Nanobody mutations against an AbrB/MazE/SpoVT family protein

The target was an AbrB/MazE/SpoVT family DNA-binding domain-containing protein from Bacteroidota, possibly a single domain of it.

Target sequence: MKIRISGNSVRLRLSQSEVLHFVSQGLVSDECHFGNEKLTYQIAQYNGNEIVASLTGQTISVQVPENLAAHWDTDTRVGFDGRMANGLFILIEKDFQCLKPRPNEDESDLFPNPQAECGDHD

Starting nanobody, numbered sequentially along the chain: QVQLVESGGGLVQPGGSLRLSCAASGFTFSNYYMAWFRQAPGKEREGVSWLSLSGSYATYVDSVKDRFTISRHNANNTVYLQMNMLKPEDTAIYYCAALLDYDGLDNEDEYDYWGQGTQVTVSS

Predicted starting complex, target first:
């Protein structure tokens, strides 16, 4: 799972297996290790009405309403977003293959780029 | 067939208001970030505003901040630009654009679809 923080914004990108796991199990978690310390970042379904994020200790938690997360593994939605009252922008997306693949990135579990589809009819 | 069709441009006096509309068809509108660009005579095209998929978050170029408001209505496949307190320097052709990949927001070459533009003229 990829995380990007840019100013007052948090962005998560999920692979195909991660989206399936998130929809079916309700939680995807990942870690970045700084020696004996780690940053945990996670996305979870919850019984609320808004997309929210929190920082508790060394854990970044993004919470998505269950009804919004439902069927995201099989439908055509590329992602969803929310904005907290403090102005935090939260973006959650399917991680798509680049039209020009990067040499250092494994894209085998990424979503097909929608713009790469049906090139003979464009 | 993909189409973006801008409307609502025209001639207005300084301090006036206009509301631009952009009607979209031929693609899944709710999956695209929507933006407004403008090109003034003799200048390069510049980004004016962009809007998140849900419409919950917007950004603006500093020169239009607090005067312009971007919004969208996903059920009607339409994005809007409400322009208030118009100045002569706002005179330009205004373009609606659609972007799939969030990483391309700051690069107009990454935008997937473009409208033909609507003229806005602010003159006494």
């Amino acid at each position: 799972m990829k995380i990007r923080i840019s100013g007052n914004s948090v962005r998560l990108r999920l692979s195909q297996s991660e989206v399936l796991h998130f929809v079916s199990q309700g939680l995807v978690s990942d870690e970045c290790h700084f020696g004996n310390e780690k940053l945990t970042y996670q996305i979870a379904q919850y019984n609320g009405n808004e997309i929210v994020a929190s920082l508790t200790g060394q854990t970044i938690s993004v919470q998505v309403p269950e009804n919004l997360a439902a069927h995201w593994d099989t439908d055509t939605r590329v992602g969803f977003d929310g904005r907290m009252a403090n102005g935090l922008f939260i973006l959650i997306e399917k991680d798509f293959q680049c039209l020009k693949p990067r040499p250092n990135e494994d894209e085998s579990d990424l979503f097909p780029n929608p713009q790469a589809e049906c090139g003979d009819h464009d | 067939q993909v189409q973006l069709v801008e409307s609502g441009g025209g001639l207005v006096q300084p301090g006036g208001s206009l509301r631009l509309s952009c009607a979209a068809s031929g693609f899944t509108f709710s999956n695209y970030y929507m933006a407004w660009f403008r090109q003034a005579p003799g200048k390069e095209r510049e980004g004016v505003s962009w809007l998140s998929l849900s419409g919950s978050y917007a950004t603006y170029v500093d020169s239009v901040k607090d005067r312009f408001t971007i919004s969208r209505h996903n059920a009607n496949n339409t994005v809007y630009l409400q322009m208030n307190m118009l100045k002569p320097e706002d005179t330009a052709i205004y373009y609606c654009a659609a972007l799939l990949d969030y990483d391309g927001l700051d690069n107009e070459d990454e935008y997937d679809y473009w409208g033909q533009g609507t003229q806005v003229t602010v003159s006494s």

All structures and outcomes here were predicted by computer rather than measured, so real binding may differ.

The first trial changed tyrosine 113 to isoleucine in the nanobody's CDR3, which was predicted to impair binding. The tyrosine had formed a hydrogen bond with the target's Gln115, whereas isoleucine found no lasting partner. Isoleucine has neither a hydroxyl nor a flat ring, and either loss could have been responsible. The starting sequence remained the best design so far.

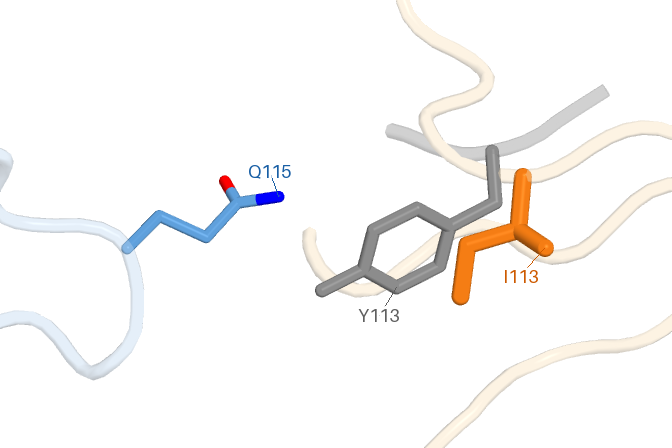
Tyrosine 113 to isoleucine beside the target's Gln115, with the old side chain in gray, the new one in orange and target residues in blue. Throughout, dashed lines are the polar contacts of just the one model drawn; a bond that most other predictions lack is treated as absent in the text.

Changing serine 54 to aspartate in CDR2 was predicted to destabilize the complex severely. The serine had hydrogen bonded to the target's Asp81 through both backbone and side chain, and the mutant could not be placed reliably on the target. Aspartate probably removed a small, well-fitted donor while setting one negative charge against another. Serine was kept.

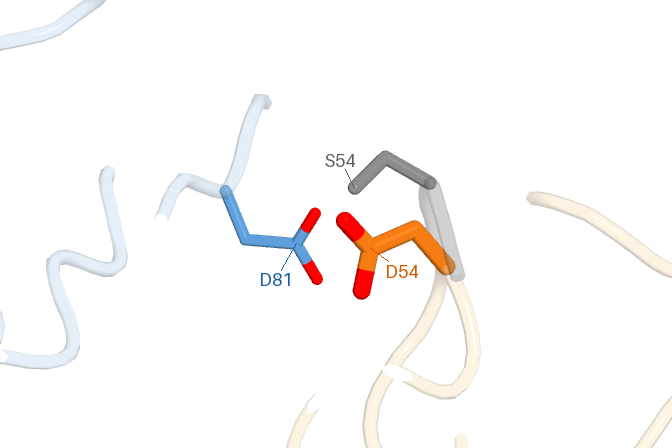
Serine 54 to aspartate, shown with the target's Asp81.

Next came tyrosine 57 to serine, also in CDR2, and the prediction was impaired binding. Tyrosine had rested against the target's Arg83 and Phe89, but serine touched only Phe89. An aromatic ring can lie along an arginine side chain while also meeting a neighboring ring, and serine was presumably too short to do both. The mutation was dropped.

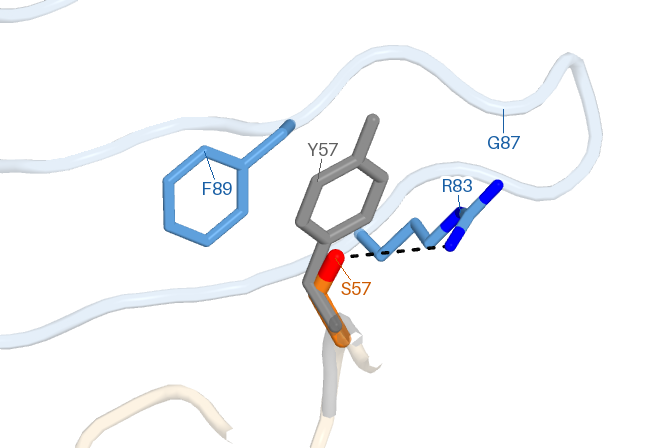
Tyrosine 57 to serine, with target residues Arg83, Gly87 and Phe89.

One position earlier, serine 56 to tyrosine was predicted to destabilize the complex. The serine's hydrogen bond to the target's Asp81 disappeared, and the tyrosine merely grazed Arg83. The large ring seems to have been a poor fit for a spot so close to the target's strand, and it was not carried forward.

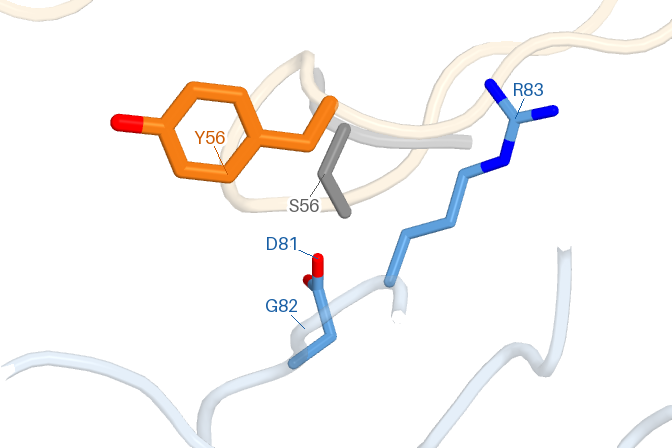
Serine 56 to tyrosine, with target residues Asp81, Gly82 and Arg83.

In CDR1, tyrosine 32 to leucine was predicted to impair binding greatly. The tyrosine had hydrogen bonded to the target's Gln115, and with leucine no dependable binding arrangement emerged. That bond alone may not explain so large an effect, since the ring could also have been supporting the shape of the loop. The starting sequence still stood.

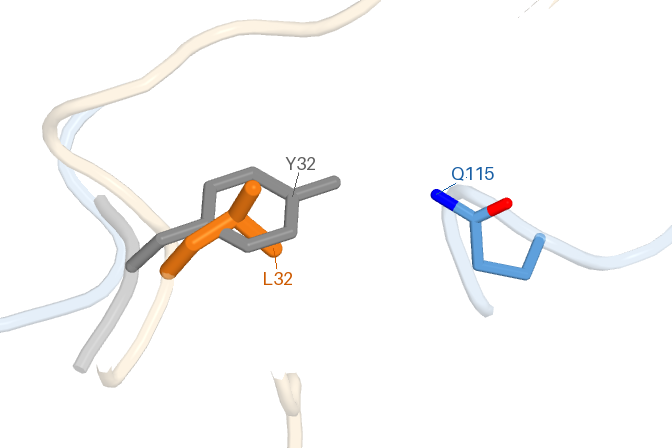
Tyrosine 32 to leucine, shown with the target's Gln115.

Serine 56 to alanine, back in CDR2, was predicted to improve binding. Alanine gave up the hydrogen bond to the target's Asp81 and settled against Gly82. Glycine leaves the backbone exposed, so a methyl group can approach closely. Together with the tyrosine result, this suggested that a compact fit mattered more here than the hydrogen bond. The mutant became the best design so far.

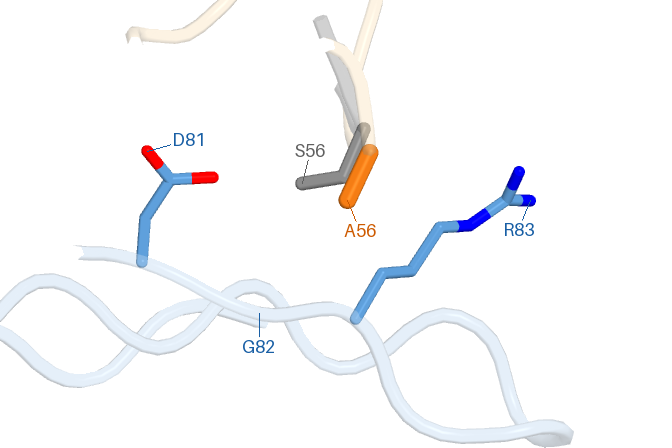
Serine 56 to alanine, with target residues Asp81, Gly82 and Arg83.

On that background, tyrosine 33 to phenylalanine in CDR1 was predicted to stabilize the complex. Tyr33 had hydrogen bonded to the target's Glu93 in the starting design, but by now it only brushed Glu93 and Leu91. Phenylalanine made proper contact with Leu91, perhaps because the ring could sit better without a poorly engaged hydroxyl. The gain came even though the nanobody's Tyr32 lost its hydrogen bond to Gln115. Phe33 joined Ala56 in the best design so far.

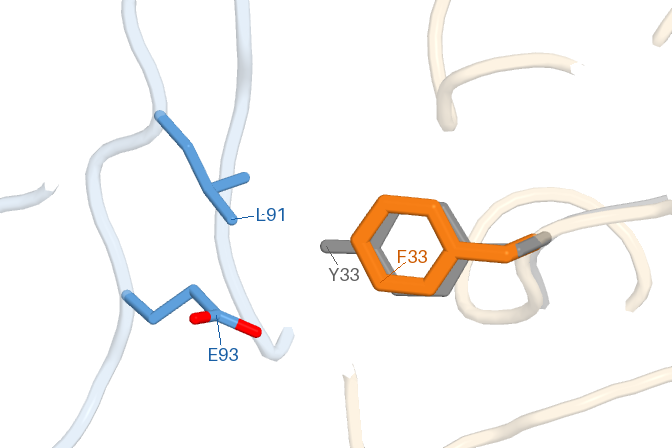
Tyrosine 33 to phenylalanine, with target residues Leu91 and Glu93.

Asparagine 107 to aspartate in CDR3 left predicted binding essentially unchanged. Neither side chain held any consistent contact with the target, so the added charge apparently had nothing to act on. Asparagine stayed.

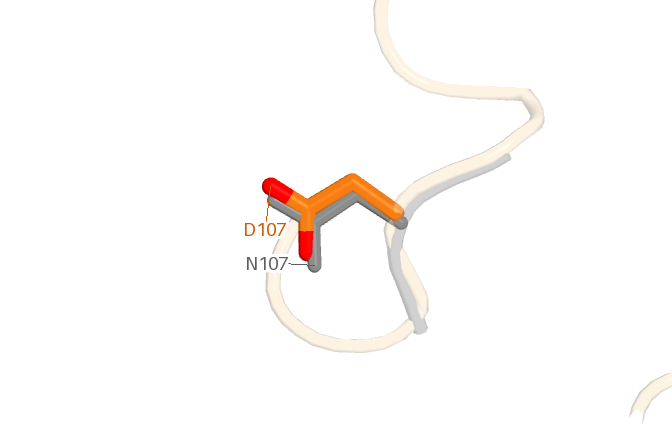
Asparagine 107 to aspartate, with no target residue near enough to be drawn.

With tyrosine 57 to arginine in CDR2, the complex was predicted to be strongly destabilized. Like serine before it, arginine kept the contact with the target's Phe89 and lost the one with Arg83, whose positive charge may have repelled it. The nanobody's Trp50 also came away from Phe89. In CDR3, Leu100 gained contact with the target's Val78, Asp112 with Gln115, and Asp103 formed a salt bridge to Arg102, but these did not compensate. Tyr57 was retained.

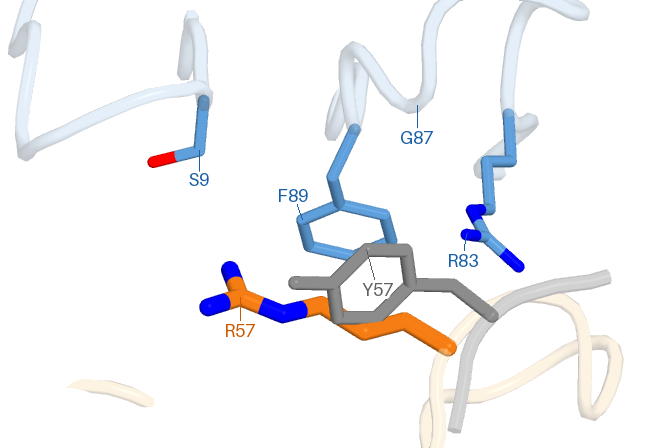
Tyrosine 57 to arginine, with target residues Ser9, Arg83, Gly87 and Phe89.

Tyrosine 113 to phenylalanine in CDR3 was predicted to make no real difference to binding. In the best design so far, the tyrosine only skimmed the target's Gln115, and phenylalanine had no persistent contact. The hydroxyl therefore looked dispensable at this stage. The earlier isoleucine result might reflect a need for the ring, although that trial used a different background. The mutation was not adopted.

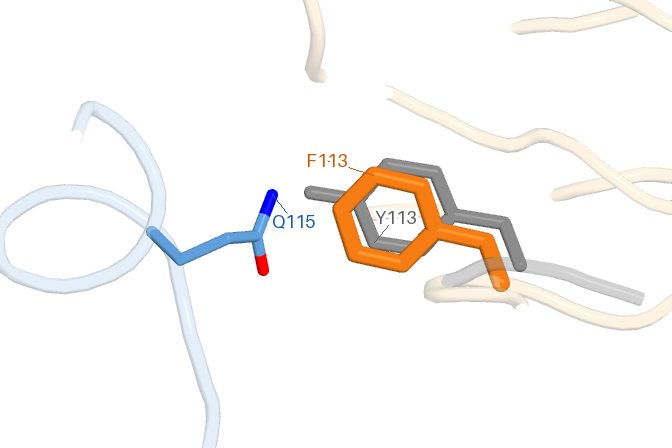
Tyrosine 113 to phenylalanine, shown with the target's Gln115.

Replacing asparagine 31 with leucine in CDR1 was predicted to impair binding sharply. The asparagine had hydrogen bonded to the backbone of the target's Thr76 and Val78 while lying against Arg77 and Val78. With leucine, the position of the nanobody on the target became uncertain. Leucine is similar in size but has no amide, so it probably could not satisfy the exposed backbone of this target loop. Asn31 remained.

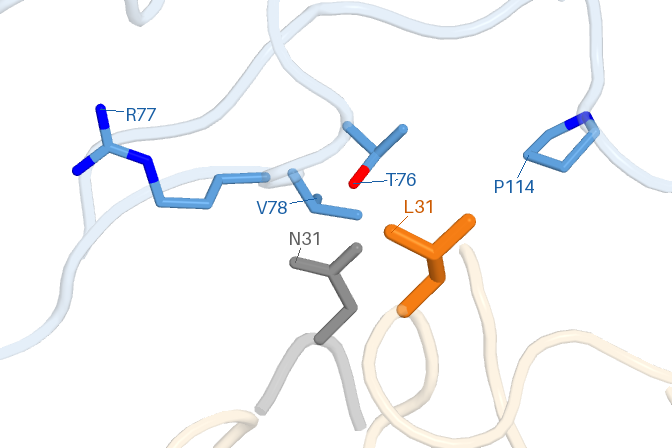
Asparagine 31 to leucine, with target residues Thr76, Arg77, Val78 and Pro114.

For aspartate 103 to isoleucine in CDR3, the prediction was a large destabilization of the complex. The aspartate had formed salt bridges with the target's Arg4, Arg11 and Arg13, and isoleucine simply leaned on Arg4. The nanobody's Asp101 picked up a salt bridge to Arg11, and its Asp112 touched Gln115, without making up the loss. The arginine cluster seemed to need a negative charge at this particular position, and Asp103 was kept.

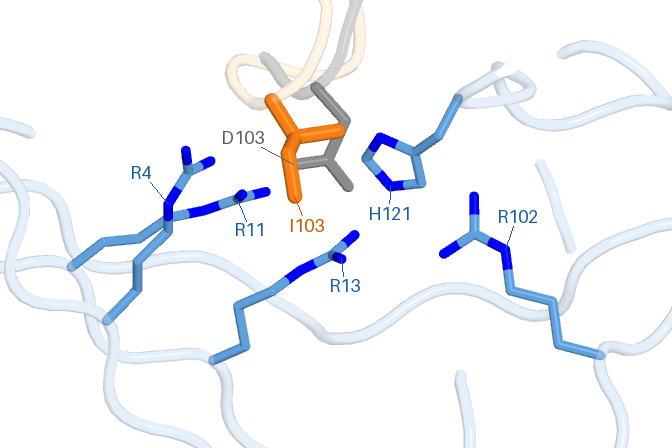
Aspartate 103 to isoleucine, with target residues Arg4, Arg11, Arg13, Arg102 and His121.

Leucine 53 to aspartate in CDR2 was predicted to impair binding severely. The leucine had lain against the target's Gly79, with its backbone hydrogen bonded to Asp81, and the mutant gave no trustworthy model of the complex. A likely reason is that a nonpolar contact was replaced by a charge that was costly to bury and close to the negative Asp81. The best design so far was unchanged.

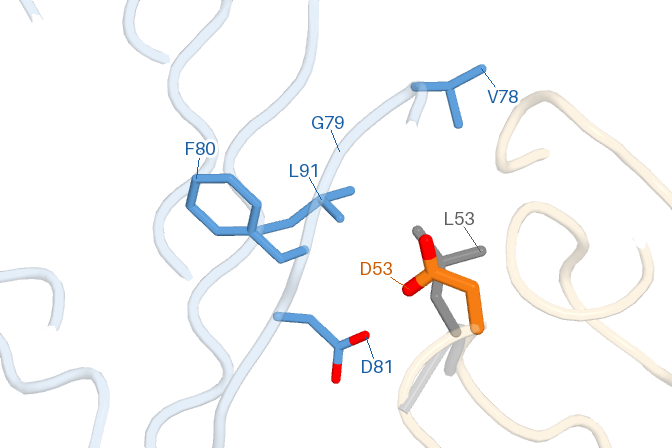
Leucine 53 to aspartate, with the variant laid onto the earlier design's pose and target residues Val78, Gly79, Phe80, Asp81 and Leu91 drawn.

The trial of tyrosine 102 to serine in CDR3 was predicted to improve binding. Tyrosine had pressed against the target's Arg11, Phe89 and Leu91, whereas serine hydrogen bonded to Arg11, Arg13 and Glu93. A hydroxyl can both donate and accept, which suits a patch of mixed charges. The nanobody's Asp101 also gained a salt bridge to Arg13, and its Leu100 reached Val78, suggesting that the smaller residue let the loop sit closer. Ser102 was added to the best design so far.

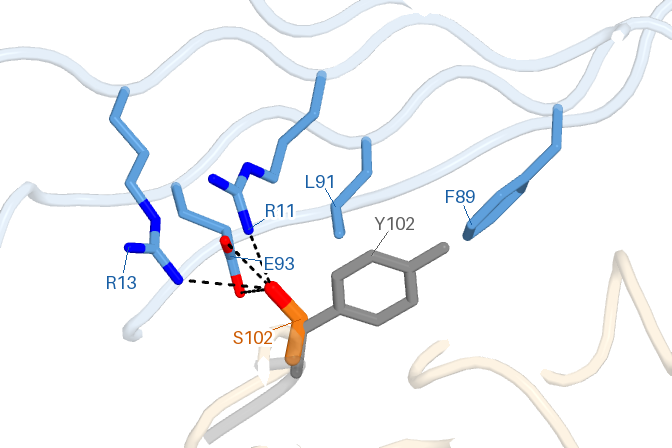
Tyrosine 102 to serine, with target residues Arg11, Arg13, Phe89, Leu91 and Glu93.

Phenylalanine 33 to leucine in CDR1 was predicted to destabilize the complex greatly. The contact with the target's Leu91 vanished with nothing in its place, and the nanobody's Leu100 lost touch with Gln115. Being hydrophobic was apparently not enough, as the position seemed to need the reach and flat shape of a ring. Phenylalanine stayed.

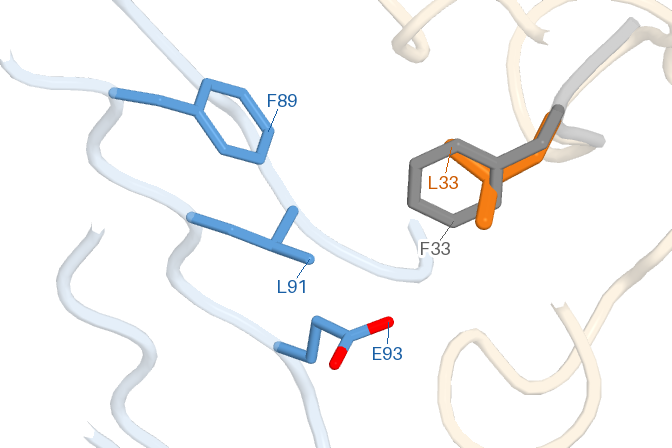
Phenylalanine 33 to leucine, with target residues Phe89, Leu91 and Glu93.

Serine 54 to asparagine in CDR2 brought a large predicted impairment of binding. The nanobody's backbone hydrogen bond to the target's Asp81 survived, but the side chain now bonded to the backbone of Asp81 instead of its carboxylate. The nanobody's Leu100 also lost contact with Gln115. Since neutral asparagine fared badly as aspartate had, charge repulsion was unlikely to be the whole story, and serine's size and hydroxyl geometry probably mattered. The mutation was discarded.

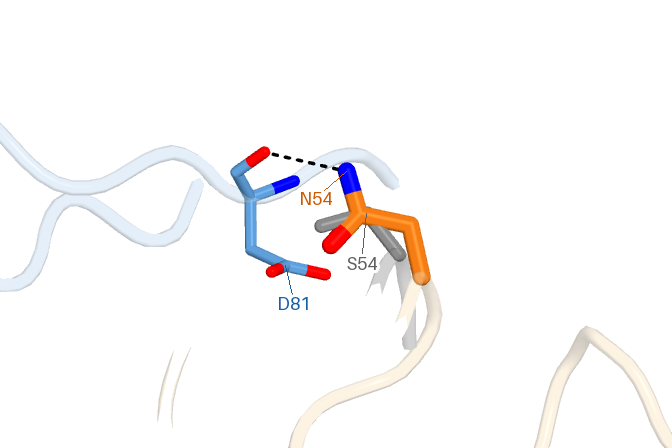
Serine 54 to asparagine, shown with the target's Asp81.

The best design overall carried tyrosine 33 to phenylalanine, serine 56 to alanine and tyrosine 102 to serine. It was predicted to bind far better than the starting nanobody, and its interface was modelled with confidence.

Final sequence: QVQLVESGGGLVQPGGSLRLSCAASGFTFSNYFMAWFRQAPGKEREGVSWLSLSGAYATYVDSVKDRFTISRHNANNTVYLQMNMLKPEDTAIYYCAALLDSDGLDNEDEYDYWGQGTQVTVSS

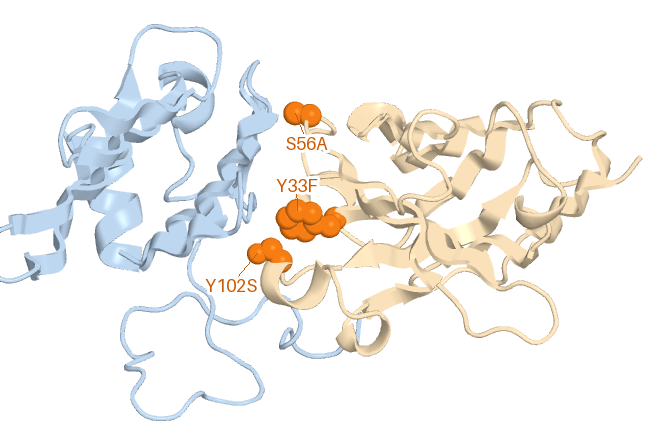
The whole final complex, with the target in pale blue, the nanobody in pale orange and the side chains that differ from the start as orange spheres.

Taken together, the predictions favored a binder that met the target's basic patch with acidic and small polar residues. The nanobody's Asp103 paired with the target's Arg4, Arg11, Arg13 and Arg102, supported by Asp101 at Arg13, while Ser102 linked Arg11 and Arg13 with Glu93. Along the target's strand from Gly79 to Gly82, they favored a close fit from CDR2: nonpolar Leu53 over Gly79, serines at 52 and 54 bonding to Asp81, and a small alanine at 56 against Gly82.

Aromatic rings were favored at nanobody position 33, against the target's Leu91, and at position 57, across Arg83 and Phe89, with the untested Trp50 also covering Phe89. The target's loop from Thr76 to Val78 was best served by the amide of Asn31. The nanobody's Leu100 and Asp112 contacted the region of Pro114 and Gln115, and the rings at 32 and 113 looked worth keeping even without their original hydrogen bonds.

The predictions argued against acidic residues at nanobody positions 53 and 54, anything larger than serine at 54, bulk at 56 or 102, and a positive charge or short side chain at 57. They also disfavored aliphatic replacements for the rings at 32, 33 and 113, and hydrophobic residues in place of Asn31 or Asp103.